Researcher: What is the target, and where does the binder sit on it?

Modeller: It is a CN hydrolase domain-containing protein from Massilia. The modelled site spans several strands and loops, mixing charged side chains, aromatic rings and exposed backbone. Structures and binding effects alike are computed by a model, not measured.

Researcher: The target sequence is MLNIDVNANHFHAALAEHWKTDSLPDFIGIIAGDGTMLAMEEKEDYVDRRPRYDIRPAGVTSIDSFPGDPEHYFTEVTPYIHRAPISGTDAYAICGEGVMGNEGFVAVVNPRGLVWAACFSVSNPFYEVRVVDYCVEARSTHEIIWRFPVERPWEIGFTYLDF

The binder is a 122-residue nanobody that starts as DVQLVESGGGLVQAGGSLRLSCAASGFTVSDYYMYWGRQAPGKGREWVSGISRKTGKTAYASSVKGRFTISRDNAKNTLYLQMNNLKPEDTALYYCARIPGLKDGNDPGLYWGQGTQVTVSS

Backbone model:
């Protein structure tokens, strides 16, 4: 999979530059700060008109593998202001929305840059984030909590909230 | 004071149409991701349709795609849901919601209105 370093101090140049203006690769899956990326397959099924997810790794790639100019493959995300500190580190988690009304993202950031981001088209926006037991918990407008282990964010868990 | 007031619900026959309105005050609707949700008796809350704050791009639950249209009127600060070809299974309390924006640094919560009842008879 990917090598995640919460304390990272070296980042892919194009990724770091675009992150300064809330831009990420137009990519479904996990984007590490070193420019390596893990494609994630989005499978969903509907139970009682709500999604149920089976999100799994589909392959490793890199920003440098984009055909042509990689600068043409970045898109802007909309992070929310709330930050969830990650105990025992100088990192924190954030979340927000992608371009389309069904898109959302979660990220872990330290003072030096983007540690990783996770982007999905089946999530809807994430509007609430917290960190529990080294897992980032992000709540979507589907009222589903996505859980991302901080150092293995591809091992995604789900809590389906009942109202 | 942030306030969301839904209207336009009622009783309608299957195949009919309704337009729901969500009048917003205390904030500008185009500064926030806004969505319509619904809750049928004995069921959990269902996201129905959302509209992105920056791009105004929309998305729909599969159960309503092609029948429902979300829109906003920035001059009236109002969100709409046009509902066509209504089915008995669309019967629910419909509410609009706003998620936190960049200007709400101390208020992380979801805001929603009281809802408007839609009842579709067969």
């Amino acid at each position: 999979m990917l090598n995640i370093d919460v304390n990272a101090n070296h980042f892919h140049a194009a990724l770091a530059e675009h992150w300064k203006t809330d831009s990420l690769p137009d990519f479904i899956g996990i984007i590490a700060g070193d420019g390596t990326m893990l494609a994630m397959e989005e499978k969903e099924d509907y139970v009682d008109r709500r999604p149920r997810y089976d999100i799994r790794p589909a392959g490793v790639t890199s920003i440098d593998s984009f055909p042509g100019d990689p600068e043409h493959y970045f898109t802007e995300v909309t992070p929310y202001i709330h930050r969830a500190p990650i105990s025992g580190t100088d990192a924190y988690a954030i979340c927000g929305e992608g371009v389309m009304g069904n898109e959302g993202f979660v990220a872990v950031v330290n003072p030096r840059g983007l540690v990783w981001a996770a982007c999905f088209s089946v999530s809807n926006p994430f509007y609430e984030v917290r960190v529990v037991d080294y897992c980032v918990e992000a709540r979507s407008t589907h009222e589903i909590i996505w859980r991302f282990p901080v150092e293995r964010p591809w091992e995604i868990g789900f809590t389906y909230l009942d109202f | 004071d942030v306030q969301l007031v839904e209207s336009g619900g009622g009783l309608v026959q299957a195949g009919g149409s309704l337009r729901l309105s969500c009048a917003a005050s205390g904030f500008t609707v185009s500064d926030y991701y806004m969505y319509w949700g619904r809750q049928a008796p004995g069921k959990g809350r269902e996201w129905v349709s959302g509209i992105s704050r920056k791009t105004g791009k929309t998305a729909y639950a599969s159960s309503v795609k092609g029948r429902f249209t979300i829109s906003r009127d920035n001059a009236k600060n109002t969100l709409y849901l046009q509902m066509n070809n209504l089915k008995p299974e669309d019967t629910a309390l419909y509410y609009c919601a706003r998620i936190p924006g960049l200007k709400d640094g101390n208020d992380p919560g979801l805001y929603w209105g009281q809802g408007t009842q839609v009842t579709v008879s067969s």

Numbering is sequential along each chain, with no antibody scheme. How do the two meet?

Modeller: In the binder's CDR1, Y33 rests against target E97, G101 and P125, and Y35 against T141. CDR2 covers target V99 to N102, and its K54 forms a salt bridge with target E76. In CDR3, I99, P100 and L110 gather around target Y127. From the framework, W47 lies against target N124, T141 and H142, and E46 pairs with target R49.

Researcher: What does D107Q/L110V do in CDR3?

Modeller: Predicted binding stays about the same, so the starting sequence remains the working design. The smaller valine still reaches target Y127, while position 107 trades a glancing contact with target H82 for one with Y80. Binder S52 loses its hydrogen bond to target E97, with no evident net cost.

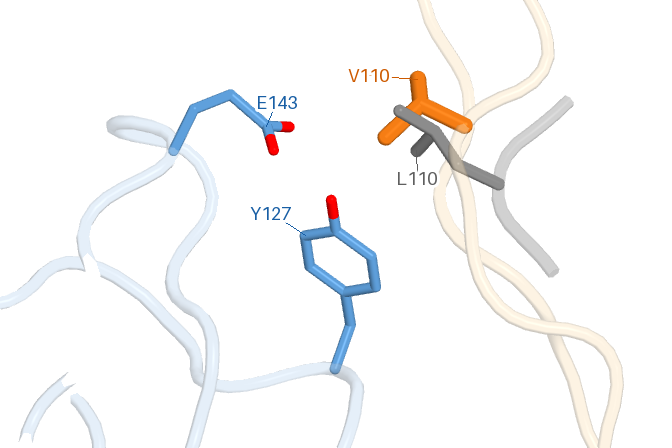
L110V beside target Y127 and E143, with the old side chain gray, the new one orange and target residues blue. Only one of the repeated predictions is pictured each time, with dashes for its possible hydrogen bonds; the discussion ignores those that don't recur across predictions.

Researcher: And G105L, in the same loop?

Modeller: That candidate is predicted to bind worse. Glycine only grazes target I81 and H82, whereas leucine settles against I81, and the bond from binder S52 to target E97 again disappears. The loop may need glycine's flexibility more than an added hydrophobic contact.

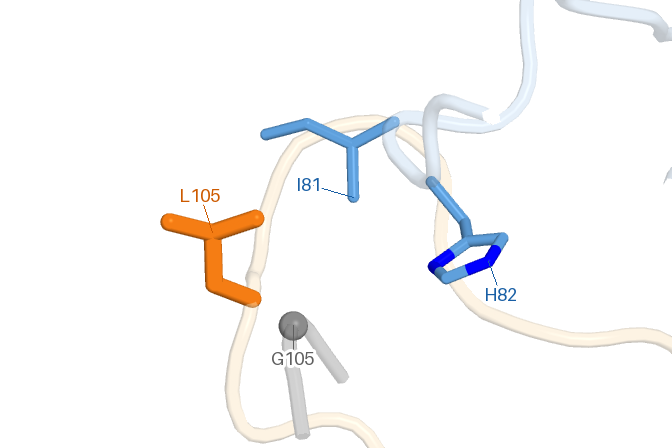
G105L with target I81 and H82.

Researcher: How does Y35T/L102W fare?

Modeller: It comes out far behind in the prediction. Beforehand, binder Y35 leans on target T141 and L102 brushes P79 and I81; afterwards, the model cannot place the binder reliably. Shrinking a CDR1 side chain or enlarging a CDR3 one could each spoil the fit, and this pair cannot separate them.

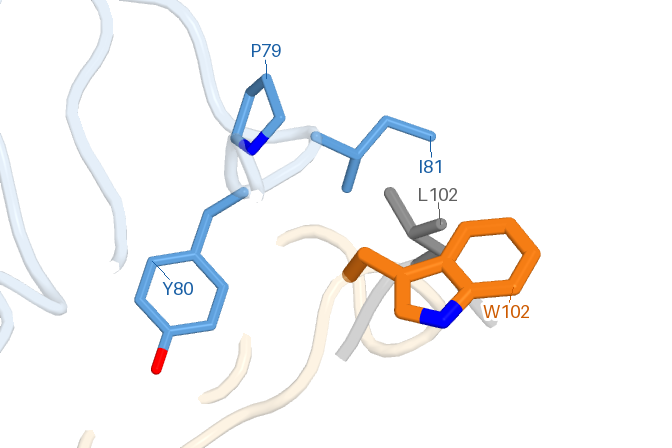
L102W near target P79, Y80 and I81.

Researcher: What about Y33W in CDR1?

Modeller: It is expected to reduce affinity sharply. Tyrosine fits against target E97, G101 and P125 and hydrogen-bonds to the backbone of that glycine. With tryptophan, no dependable binding arrangement emerges, perhaps because its larger ring system, lacking the hydroxyl, cannot reproduce that fit.

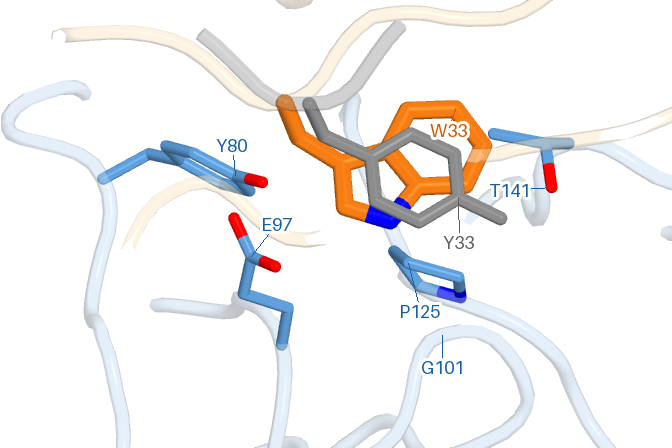
Y33W among target Y80, E97, G101, P125 and T141.

Researcher: And Y35L by itself?

Modeller: By the model, that candidate is less likely to bind. Leucine keeps the contact with target T141, and binder L110 gains one with target E143, so the contacts do not explain the decline. Tyrosine's broad ring may simply fill this space better.

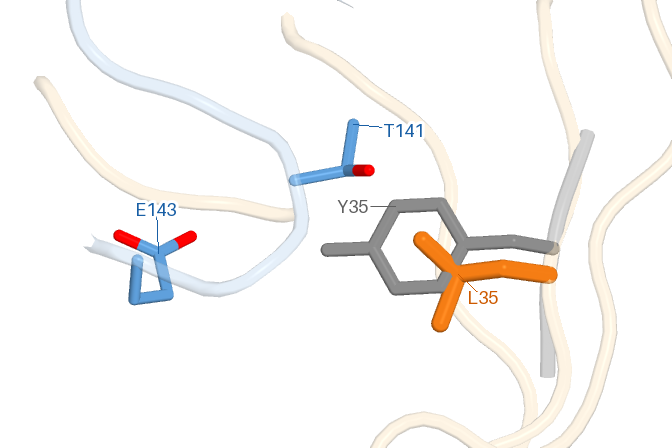
Y35L beside target T141 and E143.

Researcher: What happens with P108T in CDR3?

Modeller: It comes out ahead in the prediction and joins the working design. Proline has no lasting contact with the target, but threonine rests against target H82. Binder G101 also gains a backbone-to-backbone hydrogen bond with target I81, and framework E89 nestles against target R49. Removing proline's constraint plausibly lets the loop settle closer.

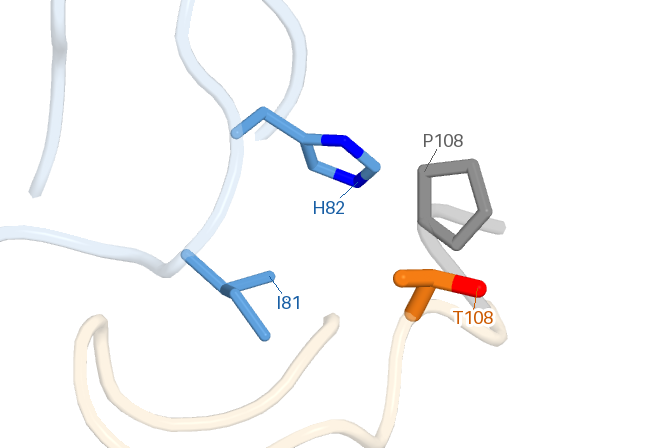
P108T with target I81 and H82.

Researcher: On that design, what does S52R do in CDR2?

Modeller: It is expected to hurt. Serine hydrogen-bonds to the backbone of target V99. Arginine keeps that bond, adds others to target T78 and the G98 backbone, and forms a salt bridge with E97. However, binder K54 loses its contact and salt bridge with target E76, and binder T55 its bond to the V99 backbone. Arginine's gains seem to come at its neighbours' expense.

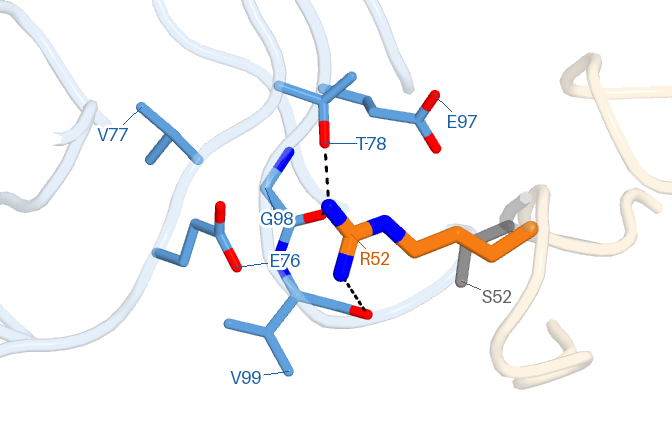
S52R among target E76, T78, E97, G98 and V99.

Researcher: How about D104E in CDR3?

Modeller: This candidate is predicted to bind worse. Aspartate makes no consistent contact, and the longer glutamate only skims target I81. Binder L102 gains a contact with target T78, but the backbone bond from binder G101 to I81 goes, as does the close fit of K54 against target E76. Even with charge preserved, extra length may shift the loop.

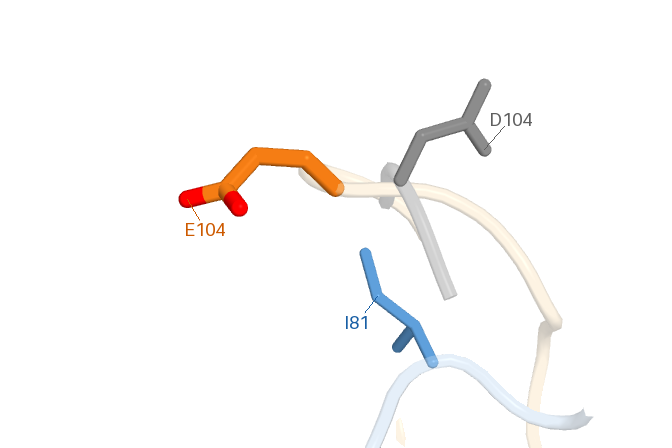
D104E near target I81, with the old binder laid onto the new pose.

Researcher: What if S52R comes with a CDR3 substitution, as S52R/G109T?

Modeller: The pair falls behind the working design in the prediction. Position 109 stays free of steady target contact with either residue. Arginine again engages target T78 and E97 through V99, now also M100, while binder K54 and T55 lose the same interactions as before. The threonine offers no apparent rescue.

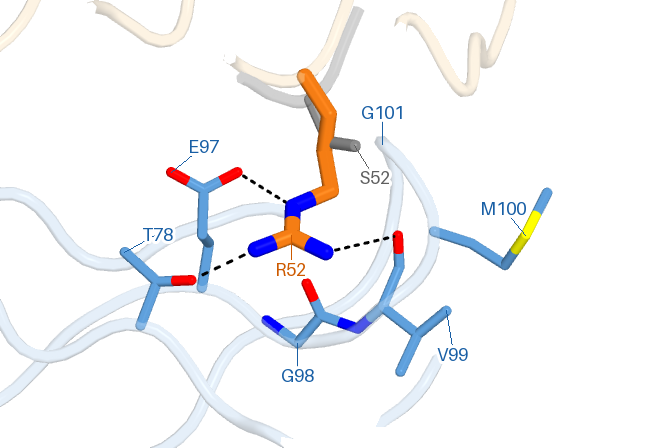
S52R beside target T78 and E97 through G101.

Researcher: And L102D in CDR3?

Modeller: It is expected to enhance affinity, and the working design now carries L102D/P108T. Leucine lightly brushes target T78 through I81; aspartate just grazes I81, and the backbone bond between binder G101 and target I81 is lost. These contacts do not account for the gain. Possibly a position so little buried suits a charged side chain better than a greasy one.

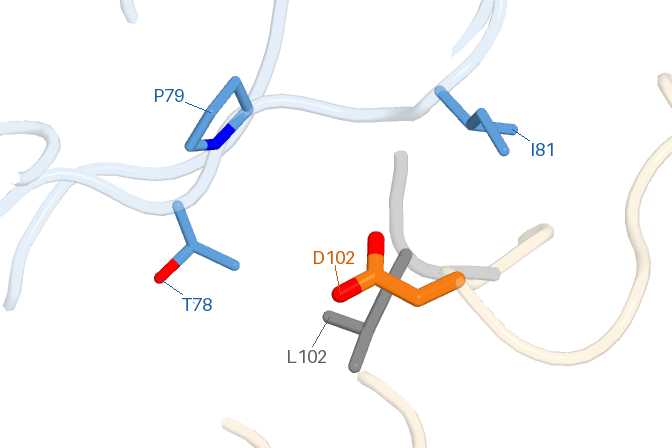
L102D near target T78, P79 and I81.

Researcher: How does S52R fare with that aspartate present?

Modeller: It comes out about level in the prediction and is not kept. Arginine again bonds to target T78, E97 and the G98 and V99 backbone, and binder T55 again loses its hydrogen bond. This time the salt bridge from binder K54 to target E76 survives, which may be why the penalty disappears.

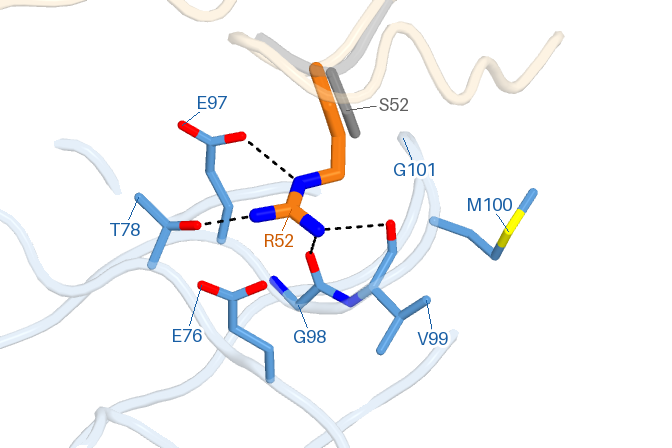
S52R with target E76, T78 and E97 through G101.

Researcher: What does Y33A/A59T do?

Modeller: By the model, it makes binding far less likely. In the working design, Y33 contacts target E97, G101, P125 and T141, while A59 lies against G101 and N102. The candidate has no trustworthy placement. Losing the tyrosine is a reasonable suspect given Y33W, but the threonine may contribute.

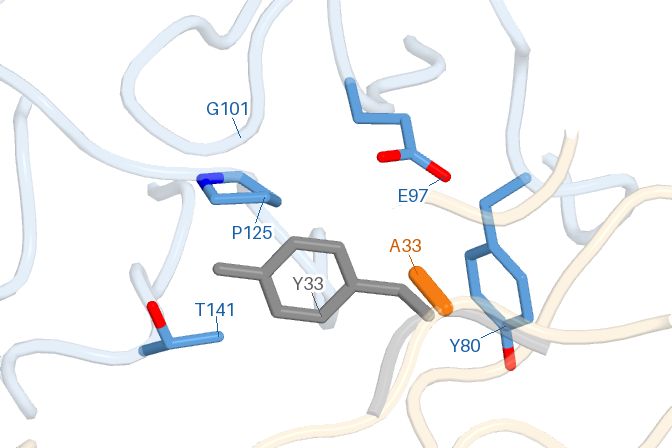
Y33A among target Y80, E97, G101, P125 and T141.

Researcher: And A59L alone, in CDR2?

Modeller: That is expected to reduce affinity. Leucine still meets target G101 and N102, but binder Y33 loses contact with target E97, and T55 its bond to the V99 backbone. A new salt bridge from binder R45 to target E143 and the restored backbone bond to target I81 do not compensate. Extra bulk here probably nudges the binder out of position.

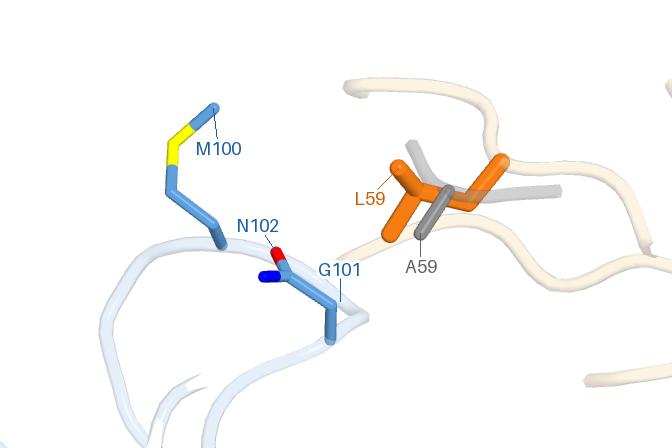
A59L against target M100, G101 and N102.

Researcher: What about T55F/D107K, across CDR2 and CDR3?

Modeller: The candidate is predicted to bind better, and both substitutions enter the working design. Phenylalanine gives up threonine's hydrogen bond to the target V99 backbone and lies against E76 and V99 instead. Position 107 goes from skimming target H82 to a backbone hydrogen bond with Y80, and binder K57 gains a backbone-to-backbone bond with target G101. Added packing, the charge reversal or both could be responsible.

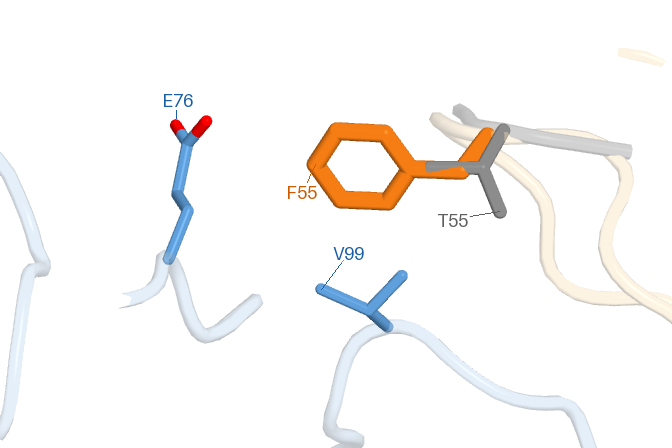
T55F beside target E76 and V99.

Researcher: What follows from F55L?

Modeller: Expected affinity is essentially unchanged, and phenylalanine stays. Leucine does not maintain the ring's contacts with target E76 and V99, and binder W47 loses its contact with target T141. This suggests the ring's packing is dispensable, though it does not prove that K107 produced the earlier gain.

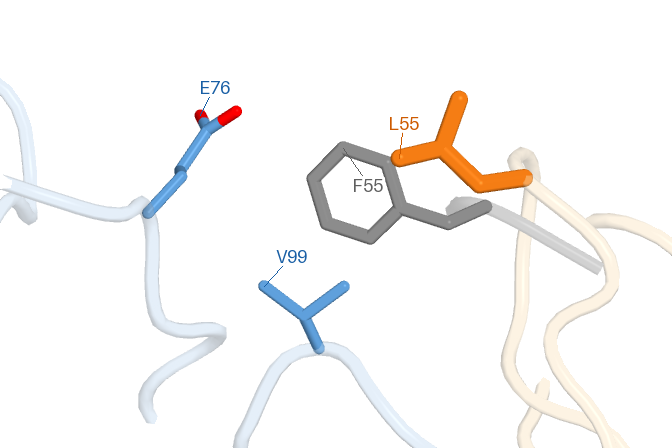
F55L with target E76 and V99.

Researcher: And F55Y/K57V?

Modeller: Together they are expected to hurt. Tyrosine still touches target V99 and now hydrogen-bonds to E76. Valine keeps lysine's contact with target M100 and its backbone bond to target G101, but no longer reaches V99. The shorter side chain at 57 may be the cost, although the hydroxyl at 55 cannot be excluded.

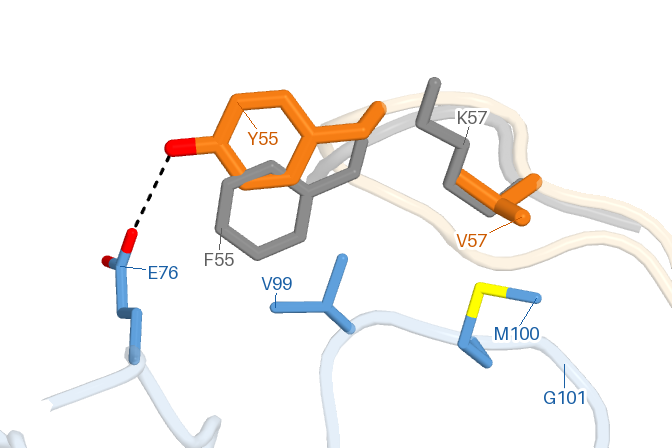
F55Y/K57V near target E76, V99, M100 and G101.

Researcher: How does Y33K fare?

Modeller: It is predicted to bind far worse. Tyrosine's contacts with target E97, G101 and P125 give way to a complex the model cannot settle. Lysine might look like a partner for acidic E97, but a flexible charged chain apparently cannot replace the ring and its hydrogen bond.

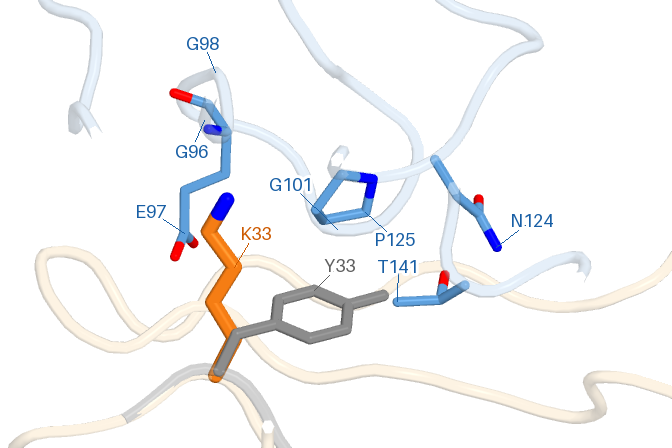
Y33K near target E97, G101, P125 and T141, with the variant laid onto the earlier design's pose.

Researcher: Which design is best overall?

Modeller: The one carrying T55F/L102D/D107K/P108T. It comes out far ahead of the start in the prediction, with a confidently modelled interface. Its sequence is DVQLVESGGGLVQAGGSLRLSCAASGFTVSDYYMYWGRQAPGKGREWVSGISRKFGKTAYASSVKGRFTISRDNAKNTLYLQMNNLKPEDTALYYCARIPGDKDGNKTGLYWGQGTQVTVSS

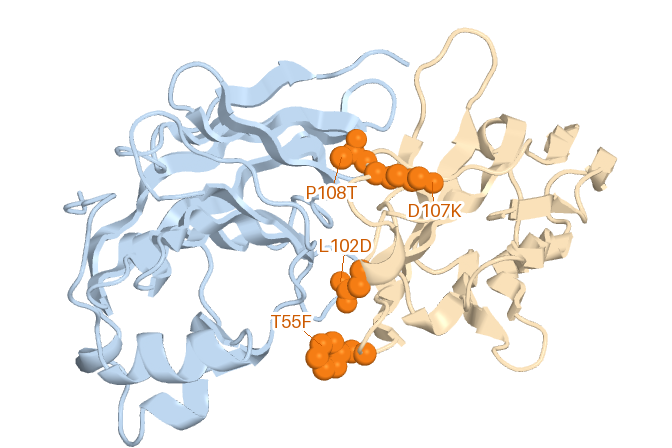
The whole final complex, with the target pale blue, the binder pale orange and side chains that differ from the start as orange spheres.

Researcher: So what does this target want from a binder?

Modeller: The predictions favor tyrosine at binder position 33 most clearly, fitted against target E97, G101 and P125. They also favor tyrosine over leucine at 35 and a small alanine at 59. Elsewhere in CDR2, they support a compact S52 bonded to the target backbone, K54 paired with target E76, and probably the long K57 across V99 and M100. Position 55 accepts phenylalanine or leucine.

In CDR3, the favored design keeps hydrophobic I99, P100 and L110 around target Y127, and offers polar D102, K107 and T108 to the target loop from Y80 to H82. Framework W47 supplies an aromatic surface, E46 a salt bridge and R45 a contact with target F163, though no substitution tests them.

The predictions argue against replacing binder Y33, adding bulk at 59 or 105, lengthening D104, or installing an arginine at 52 that costs K54 its salt bridge. They favor side chains that fit without disturbing their neighbours, even over ones that make more contacts.